The binder covers a patch of a TIGR02391 family protein from Actinomycetes, where helices and loops present hydrophobic side chains among charged ones. Every structure and binding effect here is computed; none of these binders has been made or tested.

Target: MNQIRDLEWARKRLECYLEAVRAYDSALHSATGGRFNSELYEAAVKLEPAAKEIMRRVDPAFEDYDLVMSASRKALDSALRSISLIDDAEEFENHLGPVGPQLSASNLHPWVWEVARSLWETEHYRAAVQVAATSINAHLQQWSGRADVSDLDLLQQLLSKESPSSGKPRLRWSADPNSDEYRSMESGLRAYATGVFQCIRNRVTHDVDELTEQEGLERLAAMSLLCHLLESCSLVEEE

Starting binder: SGIKLKEAIRQSGGDEREMLEQHKRIIQRLAVQFGEAEIDAAELTIEEVIEVLKRFRRKSKSPEVREMIKKMIRNFEKYTQ

Modelled complex:
Amino acid sequence: MNQIRDLEWARKRLECYLEAVRAYDSALHSATGGRFNSELYEAAVKLEPAAKEIMRRVDPAFEDYDLVMSASRKALDSALRSISLIDDAEEFENHLGPVGPQLSASNLHPWVWEVARSLWETEHYRAAVQVAATSINAHLQQWSGRADVSDLDLLQQLLSKESPSSGKPRLRWSADPNSDEYRSMESGLRAYATGVFQCIRNRVTHDVDELTEQEGLERLAAMSLLCHLLESCSLVEEE
Amino acid sequence: SGIKLKEAIRQSGGDEREMLEQHKRIIQRLAVQFGEAEIDAAELTIEEVIEVLKRFRRKSKSPEVREMIKKMIRNFEKYTQ
């Protein structure tokens, strides 16, 4: 379902295919002495490749068939099921809330997902967020060589506006230092990193209440974005 | 083997039977379409069905229909072994 951006188009294409297969099947089974209708067969076959691609993306249980090597019933059933799945998705969106773009947890930044996965899969969402924060800190300590400072203090020193000094490297946004982009990202990344640790990491440390799956995902996604932005920086040391 | 199509249908069930019934209908209607004498495909042996289908393939000018017939021939060849 989530792999199709235009469900109305997909539904229309499946309906055209369904009608073509029905016409072919009805002509073949006519009790009044119908004949094989090559035009109806060709019409269905011409629509079949696109219809099957749609059905493959819509129906998790889709099993391929061959219109000739299988009874026409398999094509009819598959098309009807896919149309029903599209209609149900639209009805659920209208009554249960919209189903928007999906975020794949496996595409979250490796610093976050590699350590959170097992806790996430056992529904320990708060713990998954906690361990992701620990992982971010560990990776930043390793990258910077700063084992003497951690967490928010580490981030604030790495993203400080002060020039690098002995034992105090900096992370700098990879753009022209005289550009508006650099100024915006330097200030914004420092504020974002501070917010992530204050609003997410510190809160899950102090609150004992479990997170919902949605709350957990939102927090992991925010942390993942922070990791991506940090990795876009260059580590700059004293000259 | 020499078994008739009606016997293959009788020995089959479920999806296989529906598929063989569909093949039988296609064969009988193709005979009419090509102006041949009406045939009772159920009374043909599987080998005879294959030869009829080869003749229909030679008569058809439609690539889609020719491919359909080729698939049907392959399907029936399973019953001759």

The binder's second helix runs past target L28, F36 and R73, and its fourth faces target Y41, E42 and D66. Both touch target V68 and M69. Each candidate is compared with the baseline, the best design so far.

## Candidate 1

Relative to the baseline, M19→L + R25→Q + I26→L + M68→Q greatly weakens the predicted association. No reliable pose emerges. Binder M68 had rested against target F36, Y41 and V68, so a polar amide there may be costly, although the other mutations also alter contact residues.

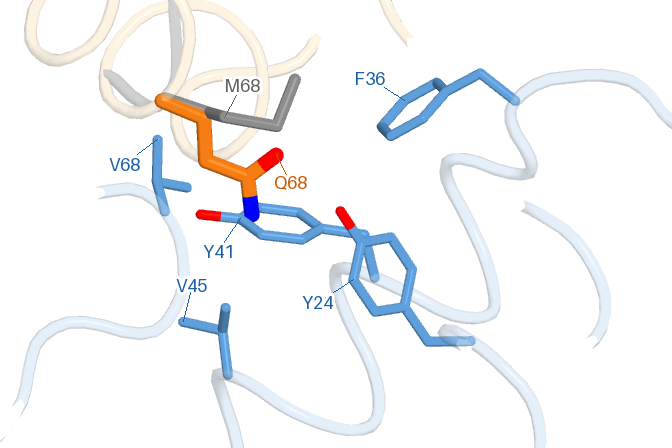
M68→Q overlaid on the baseline pose near target F36, Y41 and V68, with the old side chain gray, the new orange and target residues blue. Only one of the repeated predictions is pictured each time, with dashes for its possible hydrogen bonds; the description keeps to bonds found in a majority of the models.

## Candidate 2

With R29→Q, the binder is predicted to bind more readily. The arginine hydrogen-bonded to the backbone of target L28, S30 and G34; glutamine reaches that of L28, G34, R35 and F36. An amide both donates and accepts hydrogen bonds, which plausibly suits this exposed loop backbone. R29→Q enters the baseline.

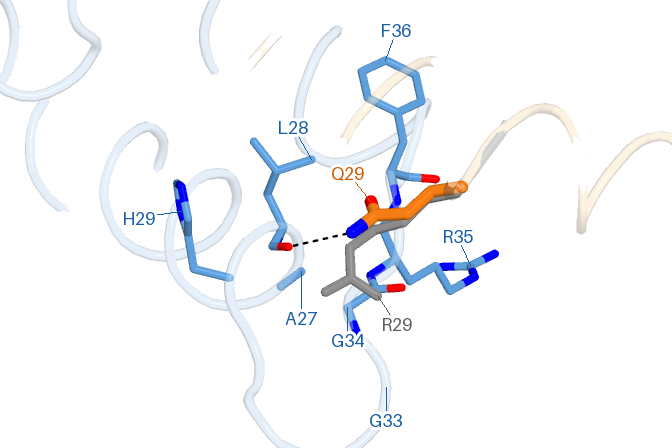
R29→Q beside target L28, G34, R35 and F36.

## Candidate 3

K71→Y is worth a look, because it sharply impairs predicted binding. The lysine formed a salt bridge with target D66 and leaned on target M69. Tyrosine cannot supply that charge, a likely reason the model finds no convincing pose.

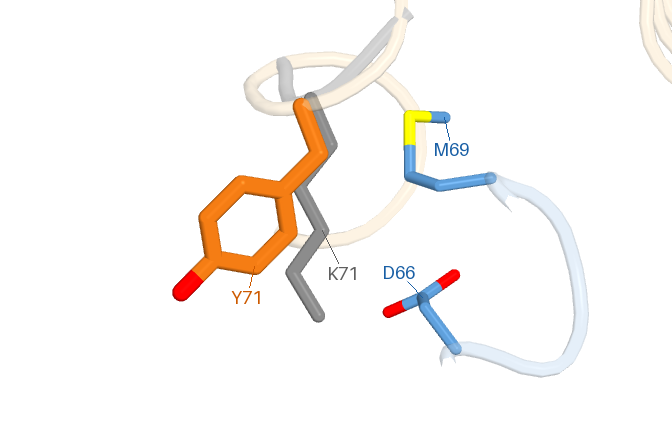
K71→Y beside target D66 and M69.

## Candidate 4

For the E18→D + M19→T + N75→L variant, predicted binding is far worse. Binder T19 and L75 still touch target M69, and T19 adds a backbone hydrogen bond. However, the shorter D18 loses the salt bridge to target R73 and only grazes A71, suggesting that reach matters alongside charge.

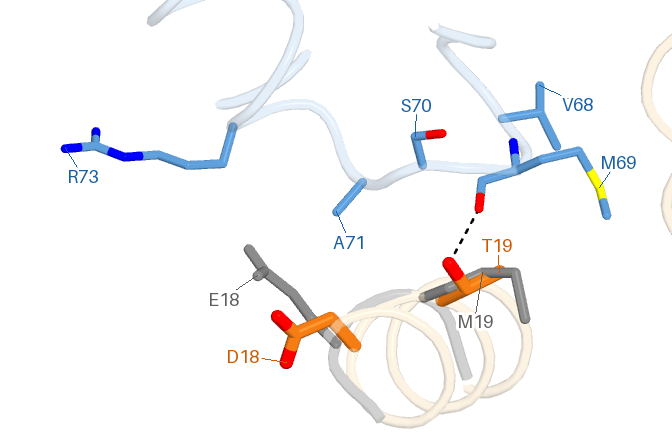
M19→T and E18→D near target M69, A71 and R73.

## Candidate 5

Against the baseline, D15→E + M19→Y + E64→M weakens the modelled association. Binder M64 removes a like-charge pairing with target E42 and lies against E42, V45 and K46, while binder Y19 stays on target M69. But binder E15 pairs with target K74 instead of R73, and binder E18 loses its R73 bridge too, which may outweigh any gain.

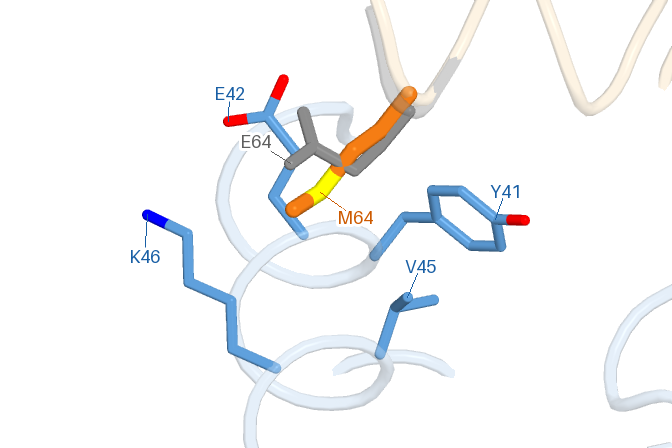
E64→M among target Y41, E42, V45 and K46.

## Candidate 6

Given Q29→I + Q33→V + S62→E, the binder is expected to bind much less readily. It has no dependable pose. Nonpolar replacements cannot make the glutamines' side-chain hydrogen bonds to the target backbone, and an acid at binder position 62 could repel target E42, the serine's former partner.

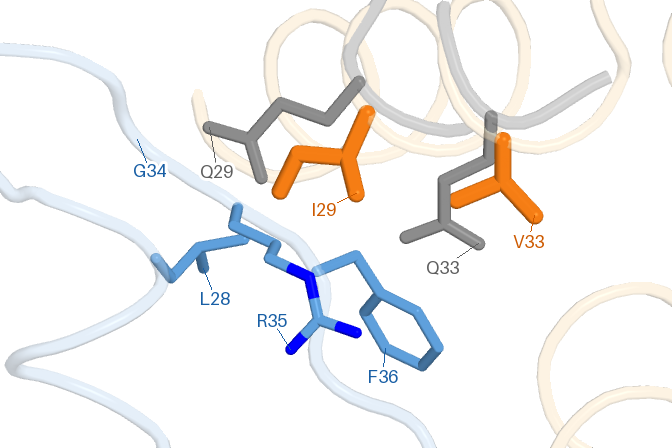
Q29→I and Q33→V overlaid on the baseline pose near target G34, R35 and F36.

## Candidate 7

E18→I + H23→Y + Q29→S merits a look, as it severely impairs computed binding. The placement becomes uncertain. Isoleucine cannot pair with target R73, and serine is probably too short to span the backbone groups that binder Q29 reached. The tyrosine's share is unknown.

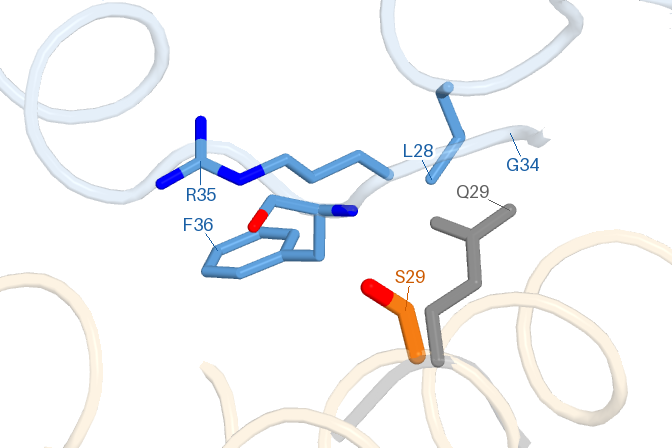
Q29→S overlaid on the baseline pose near target L28, G34, R35 and F36.

## Candidate 8

For the N75→L variant, the interface is predicted to bind worse. Leucine touches target M69 just as asparagine did, while elsewhere binder Q22 and M72 lose contacts with target V68, and binder E64 with target Y41. The local contact does not explain the decline.

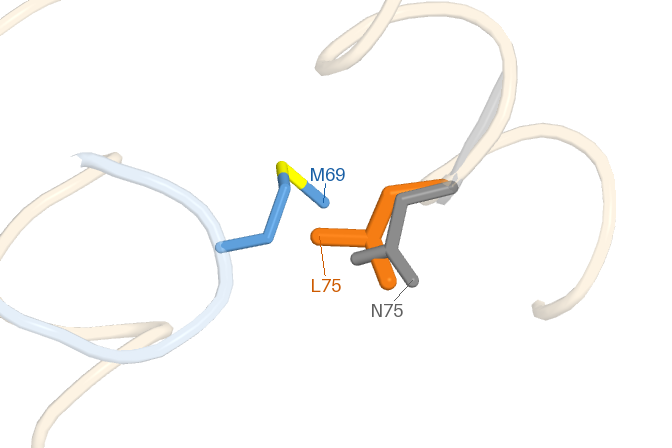
N75→L beside target M69.

## Candidate 9

Compared with the baseline, E18→Q + H23→R + I26→L greatly weakens the predicted association. No trustworthy pose remains. The mutations neutralize a partner of target R73, put a charge against hydrophobic target V68 and M69, and reshape the side chain touching target L28 and F36. Any could be responsible.

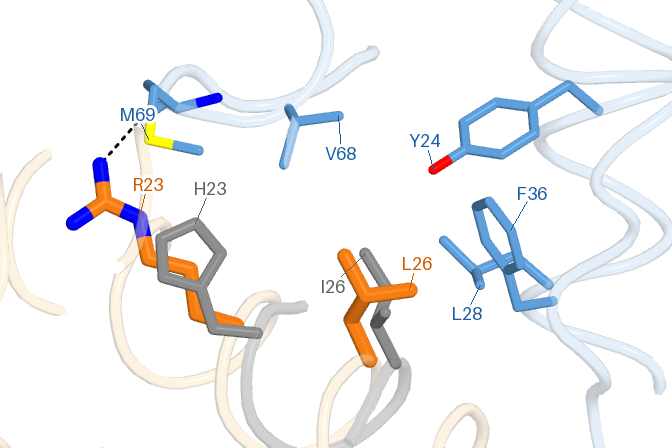
I26→L and H23→R near target L28, F36, V68 and M69.

## Candidate 10

Carrying E18→Y + Q29→H + K71→M, the binder is modelled as binding far less readily. Its position is unresolved. The salt bridges from these positions to target R73 and D66 become impossible, and a rigid histidine may fit the target loop less well than glutamine.

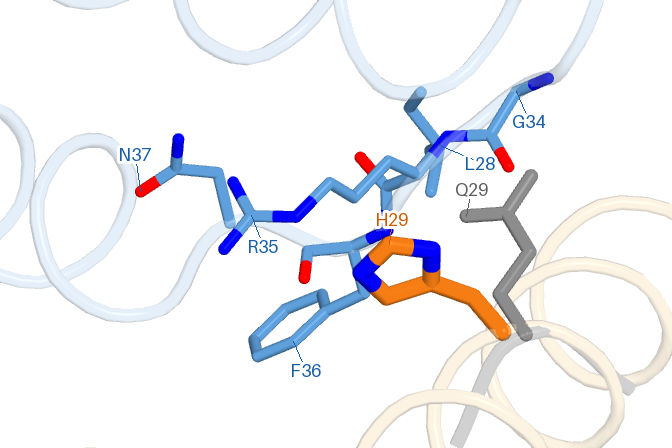
Q29→H overlaid on the baseline pose near target G34, R35 and F36.

## Candidate 11

Q22→H + H23→F + E64→L is worth a look, because it improves predicted binding. Binder H22 rests on target V68 and A71, replacing glutamine's L28 contact and V68 backbone bond. Binder F23 offers target V68 and M69 a more hydrophobic ring than histidine did. Binder L64 removes the like charge near target E42 and lies along E42, V45 and K46. Each is a plausible contributor, and all join the baseline.

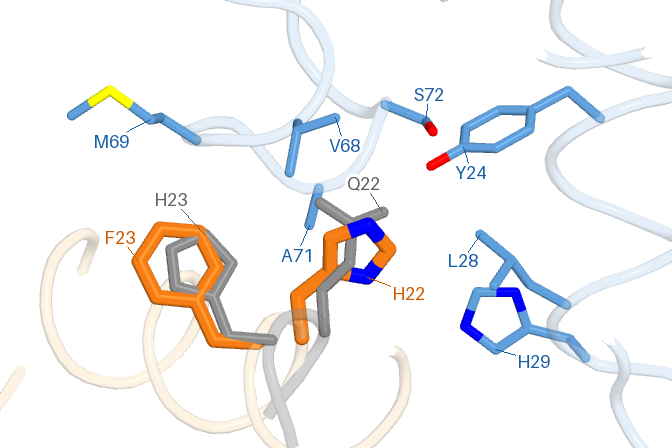
Q22→H and H23→F near target V68, M69 and A71.

## Candidate 12

For the D15→G + E18→K + F23→A + L64→P variant, computed binding is much worse. The model cannot settle on a pose. The acids facing target R73 are removed or reversed, alanine leaves little to cover target V68 and M69, and glycine and proline both tend to destabilize helices.

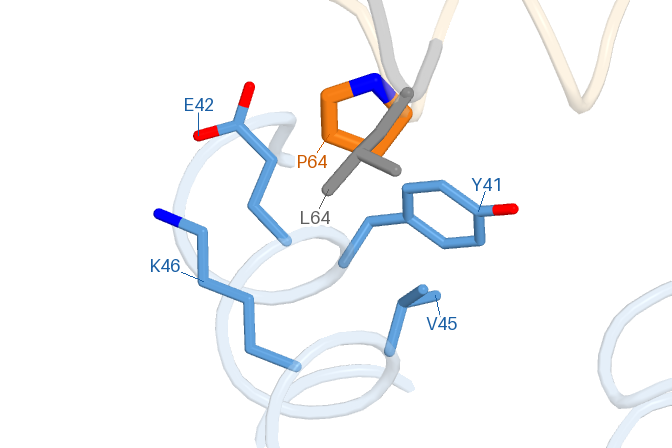
L64→P overlaid on the baseline pose near target E42, V45 and K46.

## Candidate 13

Relative to the baseline, V65→W greatly weakens the expected association. Valine fitted against target F36, S38 and Y41. Tryptophan yields no credible pose, suggesting that the space is too tight for its rings.

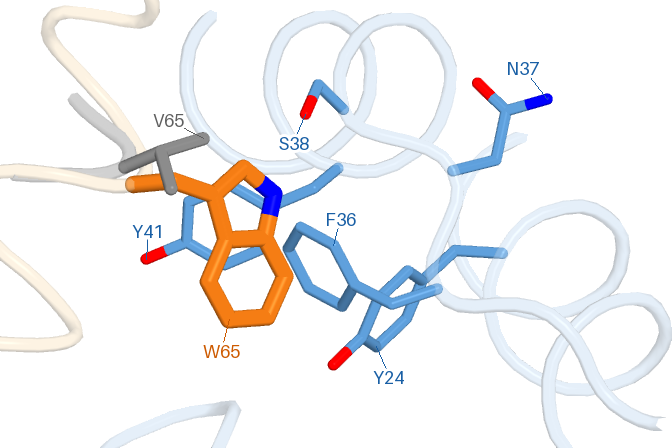
V65→W overlaid on the baseline pose near target F36, S38 and Y41.

## Candidate 14

With M68→F, the binder is predicted to bind far less readily. Phenylalanine touches the same target residues as methionine, F36, Y41 and V68, while nearby contacts shift only modestly. Methionine's flexibility may matter, but the contacts do not explain so large a drop.

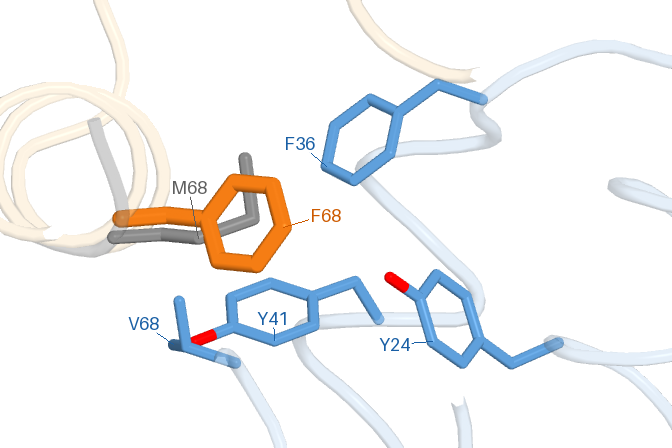
M68→F among target Y24, F36, Y41 and V68.

## Candidate 15

Q11→M + K24→L + I27→V + R74→E deserves a look, since it improves modelled binding. None of these binder positions touches the target consistently, before or after. Binder H22 gains a hydrogen bond and packing with target Y24, and binder I26 reaches target V68, though binder D15 loses its bridge to target K74. The benefit is presumably indirect, perhaps through helix positioning. These mutations are kept.

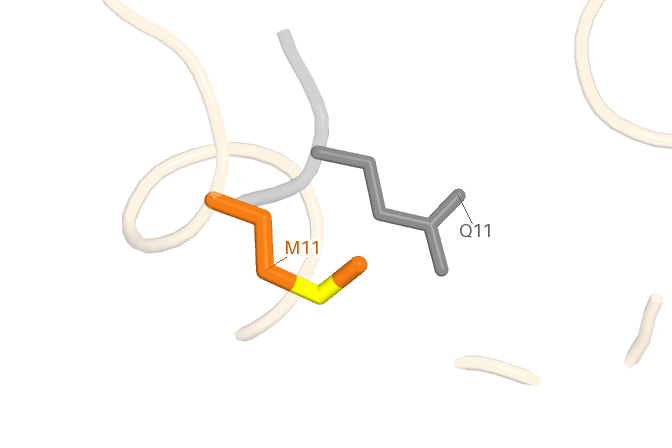
Q11→M, with no target residue close enough to draw.

## What the target wants

The best design is candidate 15, which also carries the mutations of candidates 2 and 11 and is predicted to bind far better than the start.

Final binder: SGIKLKEAIRMSGGDEREMLEHFLRIVQQLAVQFGEAEIDAAELTIEEVIEVLKRFRRKSKSPLVREMIKKMIENFEKYTQ

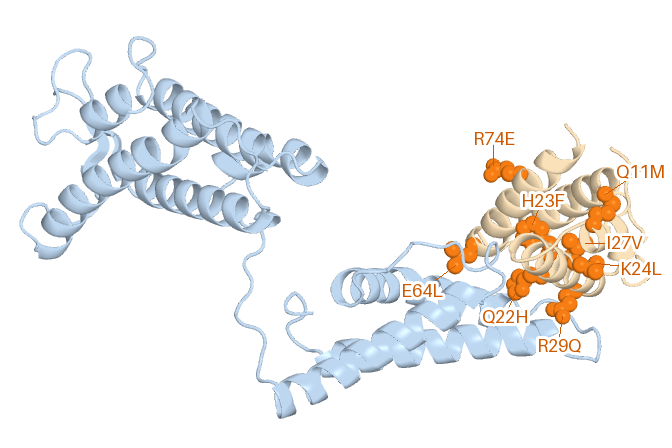
The final complex, with the target pale blue, the binder pale orange and side chains that differ from the start as orange spheres.

The predictions favor a hydrophobic center, with binder M19, F23, I26, L30 and M68 covering target L28, F36, Y41, V68 and M69. Single mutations support flexible methionine at binder position 68, compact valine at 65, glutamine at 29 for the target's loop backbone, lysine at 71 for target D66, and asparagine over leucine at 75.

Grouped mutations suggest, less firmly, keeping binder D15 and E18 opposite target R73, histidine at 22 beside target Y24, and uncharged residues at 62 and 64 near target E42. The predictions disfavor aromatic replacements at binder positions 65, 68 and 71, and combinations that give up the salt bridges or the glutamine's backbone bonds.